The target was glutaredoxin 2 from Caballeronia, represented by the sequence: MTSKPGATFTLYGRAWCHLCEDMRAELEPIAARHGLGVEWIDIDEDPLLEARYDERVPVLALDGVELCQYRLDVDAVHAALSQRRARAS

The starting design was a 77-residue minibinder: NREIAILIEKYIKEDIELAARLGLSPEQIKRIKKLARKEYKVHYKLGKEKGAKTAEEFERAFEEVRRRMAERIRALR

Predicted complex (target, then binder):
Amino acid sequence: MTSKPGATFTLYGRAWCHLCEDMRAELEPIAARHGLGVEWIDIDEDPLLEARYDERVPVLALDGVELCQYRLDVDAVHAALSQRRARAS
Amino acid sequence: NREIAILIEKYIKEDIELAARLGLSPEQIKRIKKLARKEYKVHYKLGKEKGAKTAEEFERAFEEVRRRMAERIRALR
């Protein structure tokens, strides 16, 4: 993972997880409107991530802070984006 | 809950039986078993958070998961 201008949402998920697919699909247009990417991370490729997130996927984070799990929480996303904008000023 | 754990294992067995009938490899079946168990467990936890308690309520909660799992398995054929 690299740090870049216009930081990225991180979506922790697993193959064949339909909640993960649904959250990703719902998040991508929101992220795009704000000029941010969505980094998909398959937790089964890293034992430490698997241990942390196993039965919790999908888990969405922004700037290292978890926002929601299982279902997209649009209000939490917008609140985090607002806080991020305030900190960047 | 033991009743819901039995239900989940029943659904996993059905997914594996479908994969075997379709001629999927032993490696594919092993992966399907792992992924299916994890998917059902996530939906069990989500159902509990939404207040589901009875086997009947969980049968309804798992309905879509089962359908999508079968679709994914058939797609590997």

The site comprised the target's Arg14–Cys17 loop with its bulky Trp16, the adjoining helix bearing His18 and Glu21, an acidic patch around Asp54 and Glu55, and Tyr70. Binder helix 2 ran across this surface, while helix 3 lay against Trp16 and His18. All structures and effects were derived by computation, and none by experiment. Each variant was made from, and compared with, the best design so far, termed the template.

## Variant 1

Ala55Lys + Met69Leu, both in helix 3, raised predicted affinity and became the template. Position 55 had no lasting contact with the target, and Leu69 rested on target Trp16 as methionine had. The less flexible leucine may have suited the indole ring, although neither mutation was tested alone.

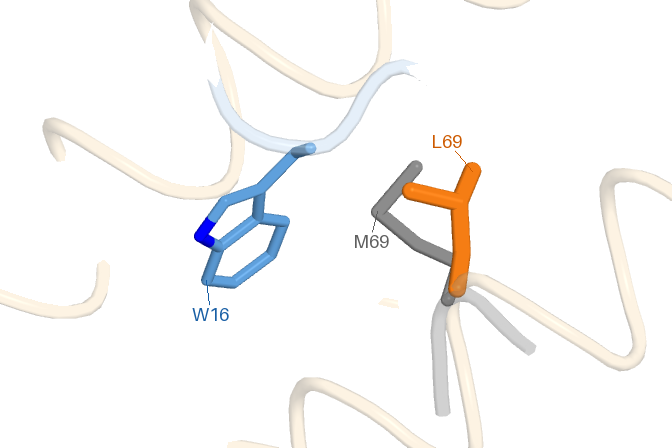
Met69Leu beside target Trp16, with the old side chain in gray, the new in orange and the target in blue. Each close-up shows one of several predicted models, with close polar atoms joined by dashes; the text goes by what most predictions agree on, which may be fewer bonds.

## Variant 2

With Arg68His + Arg72Trp, the modelled interaction became much weaker. These helix 3 positions still touched target His18 and Trp16, respectively, but their salt bridges to Glu21 and Asp22 disappeared, and binder His43 and Val65 left His18. Ring packing apparently could not replace charge pairing.

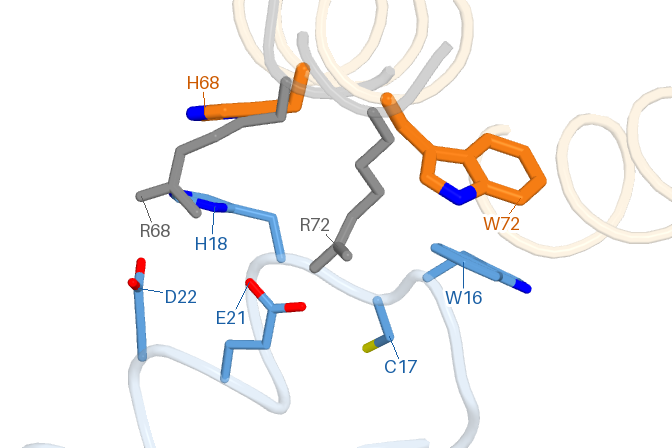
Arg68His + Arg72Trp with target Trp16, His18, Glu21 and Asp22.

## Variant 3

Lys38Arg + Val42Glu, in helix 2, scored far below the template. No reliable binding mode emerged. Lys38 had paired with target Glu50 and Asp54, and Val42 had lain against Glu55 and Tyr70, where a new carboxylate might have been repelled.

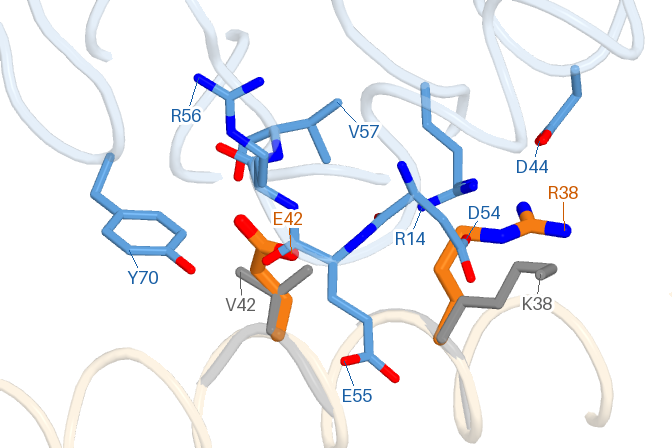
Lys38Arg + Val42Glu superimposed on the template's pose, near target Arg14, Asp54, Glu55 and Tyr70.

## Variant 4

Lys38Arg alone was predicted to diminish binding sharply. Arginine bridged to target Asp44 and Glu50 instead of Glu50 and Asp54, and binder Leu35 lost contact with target Arg14. Both side chains sat close to the positive Arg14, which perhaps tolerated the larger guanidinium group less well.

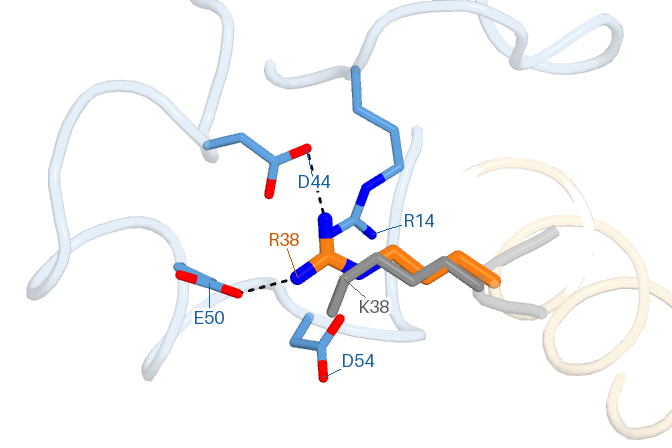
Lys38Arg among target Arg14, Asp44, Glu50 and Asp54.

## Variant 5

Glu39Lys + Lys45Arg, both in helix 2, underperformed severely in silico. The binder could not be placed with confidence. Glu39 had hydrogen-bonded to the backbone of target His18, and Lys45 had paired with Glu55. The charge reversal seemed the likelier cause, since lysine cannot accept such a bond, but it was not isolated.

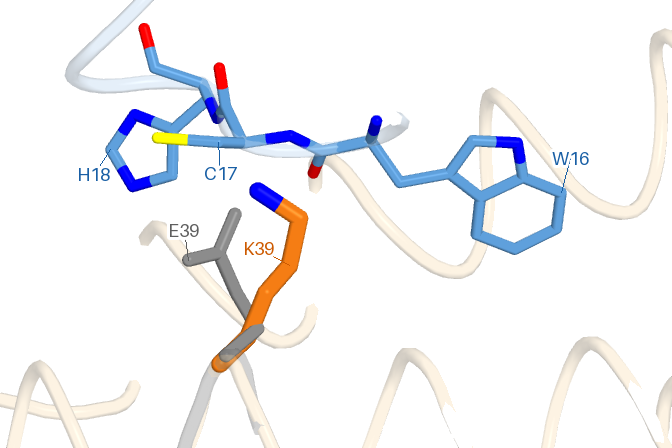
Glu39Lys overlaid on the template's pose, beside target Trp16, Cys17 and His18.

## Variant 6

Asp15Leu + Lys41Arg strengthened the modelled interaction, and both mutations were carried forward. On helix 2, Arg41 added a salt bridge to target Glu55, which lysine had only touched in the template. Binder Lys38 exchanged Glu50 for Glu55, Glu39 gained a hydrogen bond to His18, and Arg68 lost its bridge to Glu21. Better pairing with Glu55 was a plausible cause, though Leu15, on helix 1 without stable target contact, may have contributed indirectly.

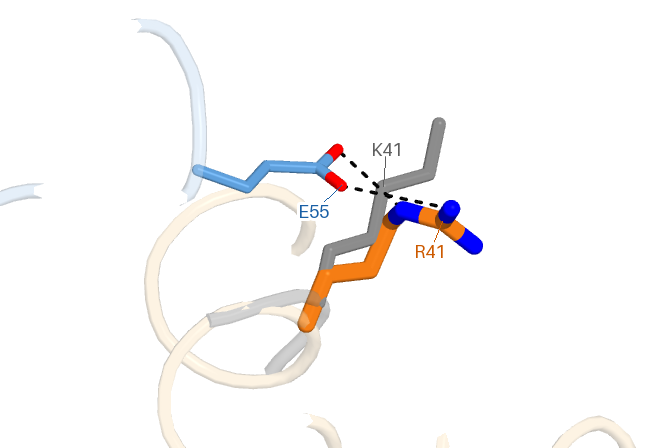
Lys41Arg next to target Glu55.

## Variant 7

Val42Thr lowered predicted affinity. Threonine kept the contact with target Tyr70 but replaced valine's packing against Glu55 with a hydrogen bond to its backbone. As the two side chains are similar in size, the new bond probably failed to repay the cost of removing water from a hydroxyl.

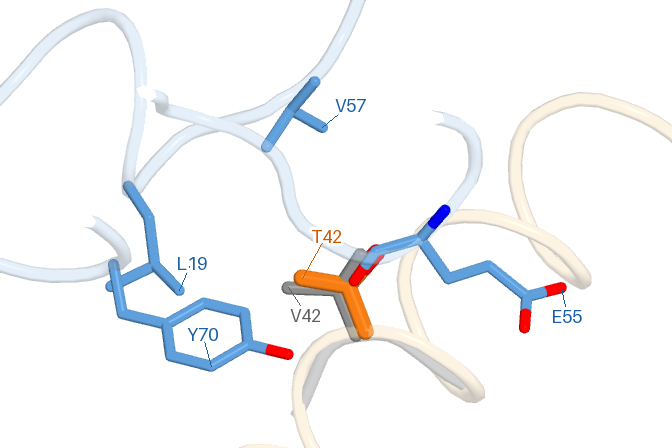
Val42Thr with target Leu19, Glu55, Val57 and Tyr70.

## Variant 8

For Lys38Arg + Arg41Lys, predicted affinity fell steeply. The restored Lys41 kept the salt bridge to target Glu55, whereas position 38 moved from Asp54 and Glu55 to Asp44 and Glu50, and binder Leu35 again left Arg14. The resemblance to variant 4 implicated Arg38.

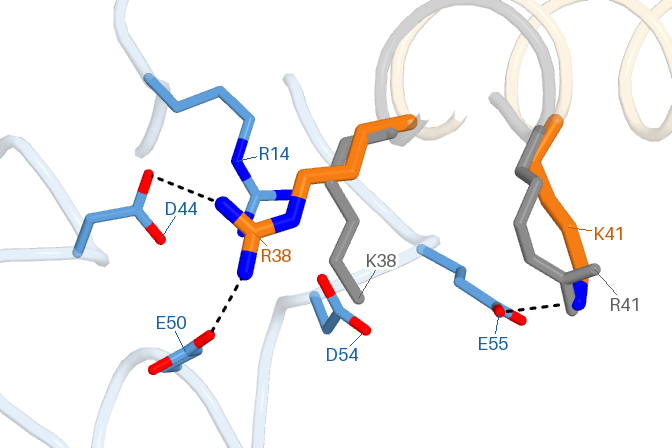
Lys38Arg + Arg41Lys with target Arg14, Asp44, Glu50, Asp54 and Glu55.

## Variant 9

Arg72His + Ile73Val scored about level with the template, which was retained. Both smaller helix 3 residues still reached target Trp16, and His72 replaced the salt bridge to Glu21 with a hydrogen bond. A polar link may therefore have sufficed there, although the salt bridges of binder Lys38 and Arg41 also rearranged.

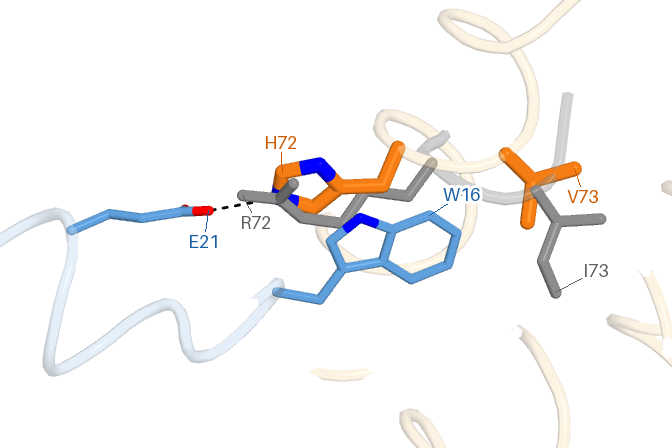
Arg72His + Ile73Val beside target Trp16 and Glu21.

## Variant 10

Arg68Tyr + Leu76Tyr left predicted affinity essentially unchanged and was not adopted. Tyr68 gave up the salt bridge to target Asp22, but lay against Trp16, Cys17, His18 and Glu21 and hydrogen-bonded to Glu21 and the Cys17 backbone. Tyr76, near the end of helix 3, stayed on Trp16. Gains and losses may have cancelled.

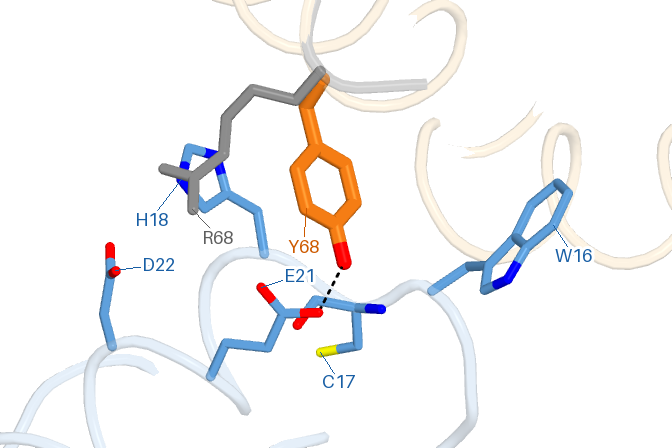
Arg68Tyr with target Trp16, Cys17, His18, Glu21 and Asp22.

## Variant 11

Leu69Glu weakened the modelled interaction. Glutamate still touched target Trp16, but a charge was probably a poorer neighbour for the indole than leucine's hydrocarbon. New polar links from binder Arg68 to His18 and Glu21 evidently did not compensate.

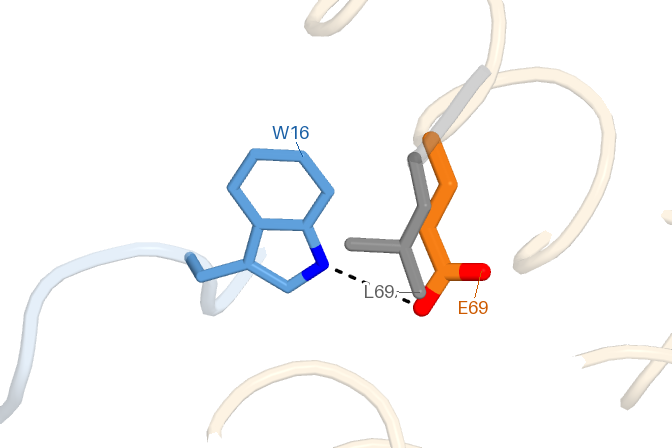
Leu69Glu against target Trp16.

## Variant 12

Lys38Arg + Leu69Phe scored far below the template. Arg38, still near target Arg14, again paired with Asp44 and Glu50, while Phe69 preserved the Trp16 contact. Because Lys38Arg had been so costly alone, little could be concluded about the phenylalanine.

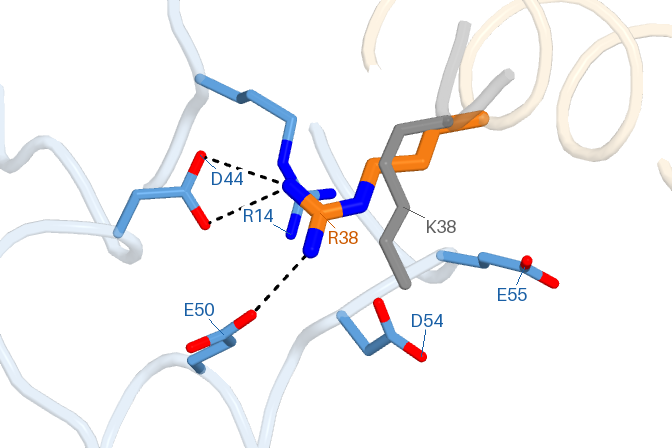
Lys38Arg amid target Arg14, Asp44, Glu50, Asp54 and Glu55.

## Variant 13

Leu69Phe + Arg72Phe was predicted to diminish binding greatly. Both rings met target Trp16, but position 72 lost its salt bridge to Glu21, although binder Arg68 picked up that partner. As in variant 2, the missing polar link from position 72 may have mattered, and crowding around the indole was also possible.

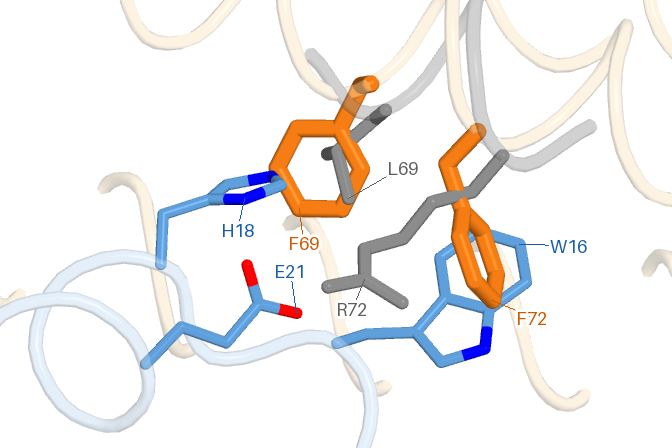
Leu69Phe + Arg72Phe near target Trp16, His18 and Glu21.

## Variant 14

With Lys38Gln, predicted affinity fell drastically. The model no longer settled on a dependable complex. Neutral glutamine could not reproduce lysine's salt bridges to target Asp54 and Glu55, which suggested that attraction to the acidic patch outweighed any repulsion from Arg14.

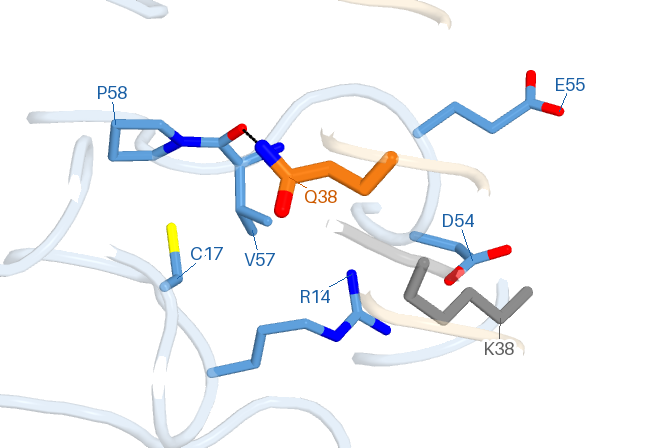
Lys38Gln with target Arg14, Cys17, Asp54 and Glu55.

## Variant 15

Glu39Leu + Arg41Tyr underperformed the template in silico. Leu39 touched target Arg14, Trp16 and Cys17 but forfeited the hydrogen bonding to His18, and Tyr41 met Glu55 without a salt bridge. Either loss of polar pairing could have been responsible.

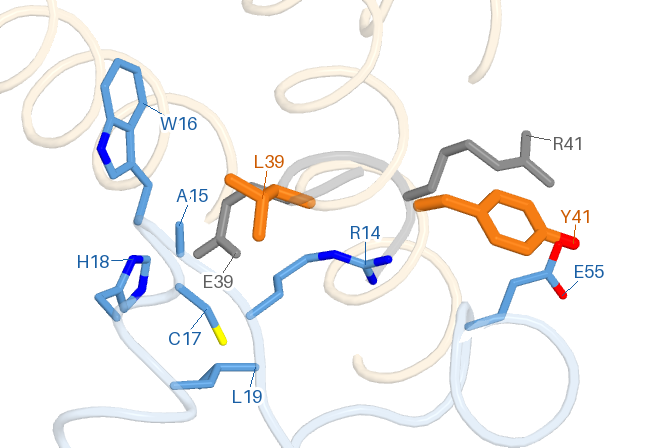
Glu39Leu + Arg41Tyr with target Arg14, Trp16, Cys17, His18 and Glu55.

## Variant 16

Lys38Gln + Arg68Gln made the modelled interaction far weaker. Its geometry was too uncertain to assign contacts. The mutations removed charges that had paired with target Asp54 and Glu55, and with Asp22, respectively. Given variant 14, Lys38Gln could have accounted for the result alone.

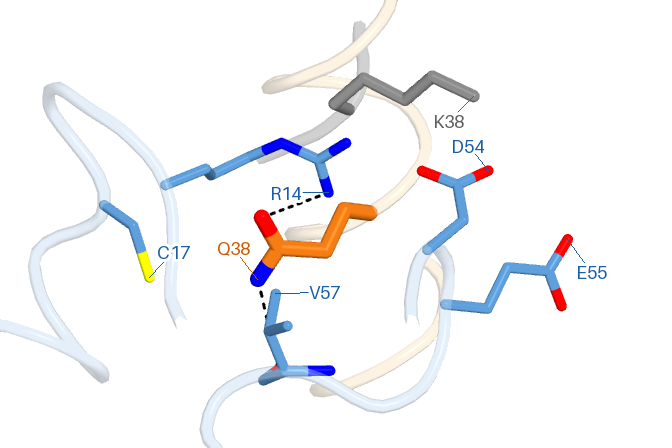
Lys38Gln near target Arg14, Asp54, Glu55 and Val57.

## Variant 17

Glu39His was predicted to boost binding and entered the template. Histidine gave up hydrogen bonding to target His18, kept the Cys17 contact, leaned on Arg14 and bonded to the Ala15 backbone. Binder Lys38 shifted to Asp44 and Glu50, while Arg41 gained Asp54. The imidazole may have suited this loop by combining packing with a backbone hydrogen bond, which leucine could not offer.

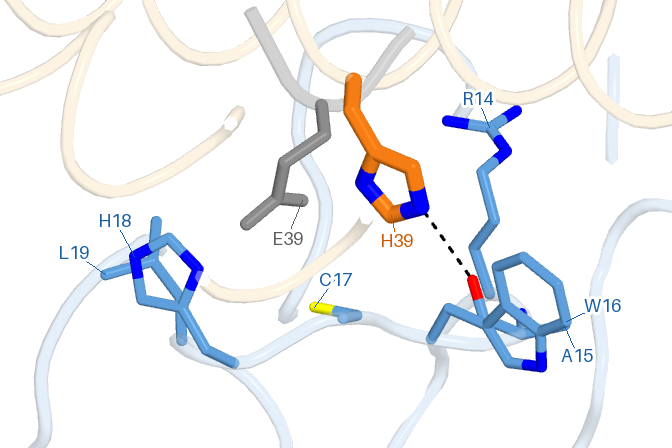
Glu39His beside target Arg14, Ala15, Cys17 and His18.

## The resulting design

The best design carried Asp15Leu + Glu39His + Lys41Arg + Ala55Lys + Met69Leu and scored far above the starting design, with a confidently predicted interface.

Its sequence was: NREIAILIEKYIKELIELAARLGLSPEQIKRIKKLARKHYRVHYKLGKEKGAKTKEEFERAFEEVRRRLAERIRALR

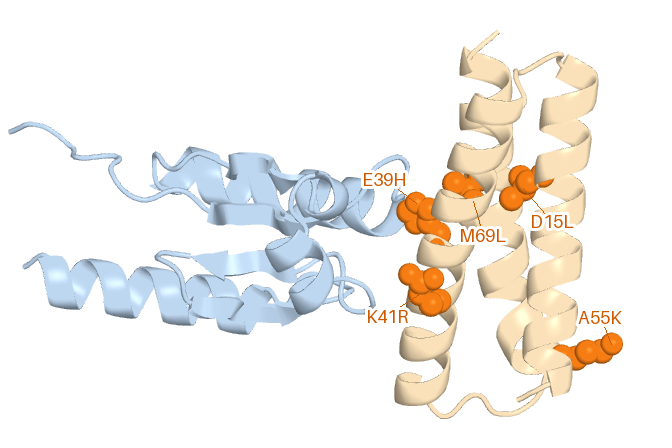
The final complex, with the target in pale blue, the binder in pale orange and the mutated side chains as orange spheres.

On binder helix 2, the predictions favored positive charges facing the target's acidic patch, namely Lys38 and, less certainly, Arg41. Position 38 tolerated neither glutamine nor arginine. Since Lys38 ended with the same acidic partners that Arg38 had used, arginine's drawback probably lay in its size or shape. Position 39 did best with histidine, able both to pack and to bond to the backbone, and position 42 with nonpolar valine against Glu55 and Tyr70.

Around target Trp16, the predictions favored an aliphatic cradle, formed by binder Ile32, Leu35, Leu69, Ile73 and Leu76, with Arg68 and Arg72 reaching Glu21. Hydrogen-bonding replacements for those arginines were tolerated without gain. The changes to avoid were replacing Lys38, adding polarity at 42 or negative charge at 69 and, on the evidence of paired mutations only, placing lysine or leucine at 39 or a large hydrophobic ring at 72.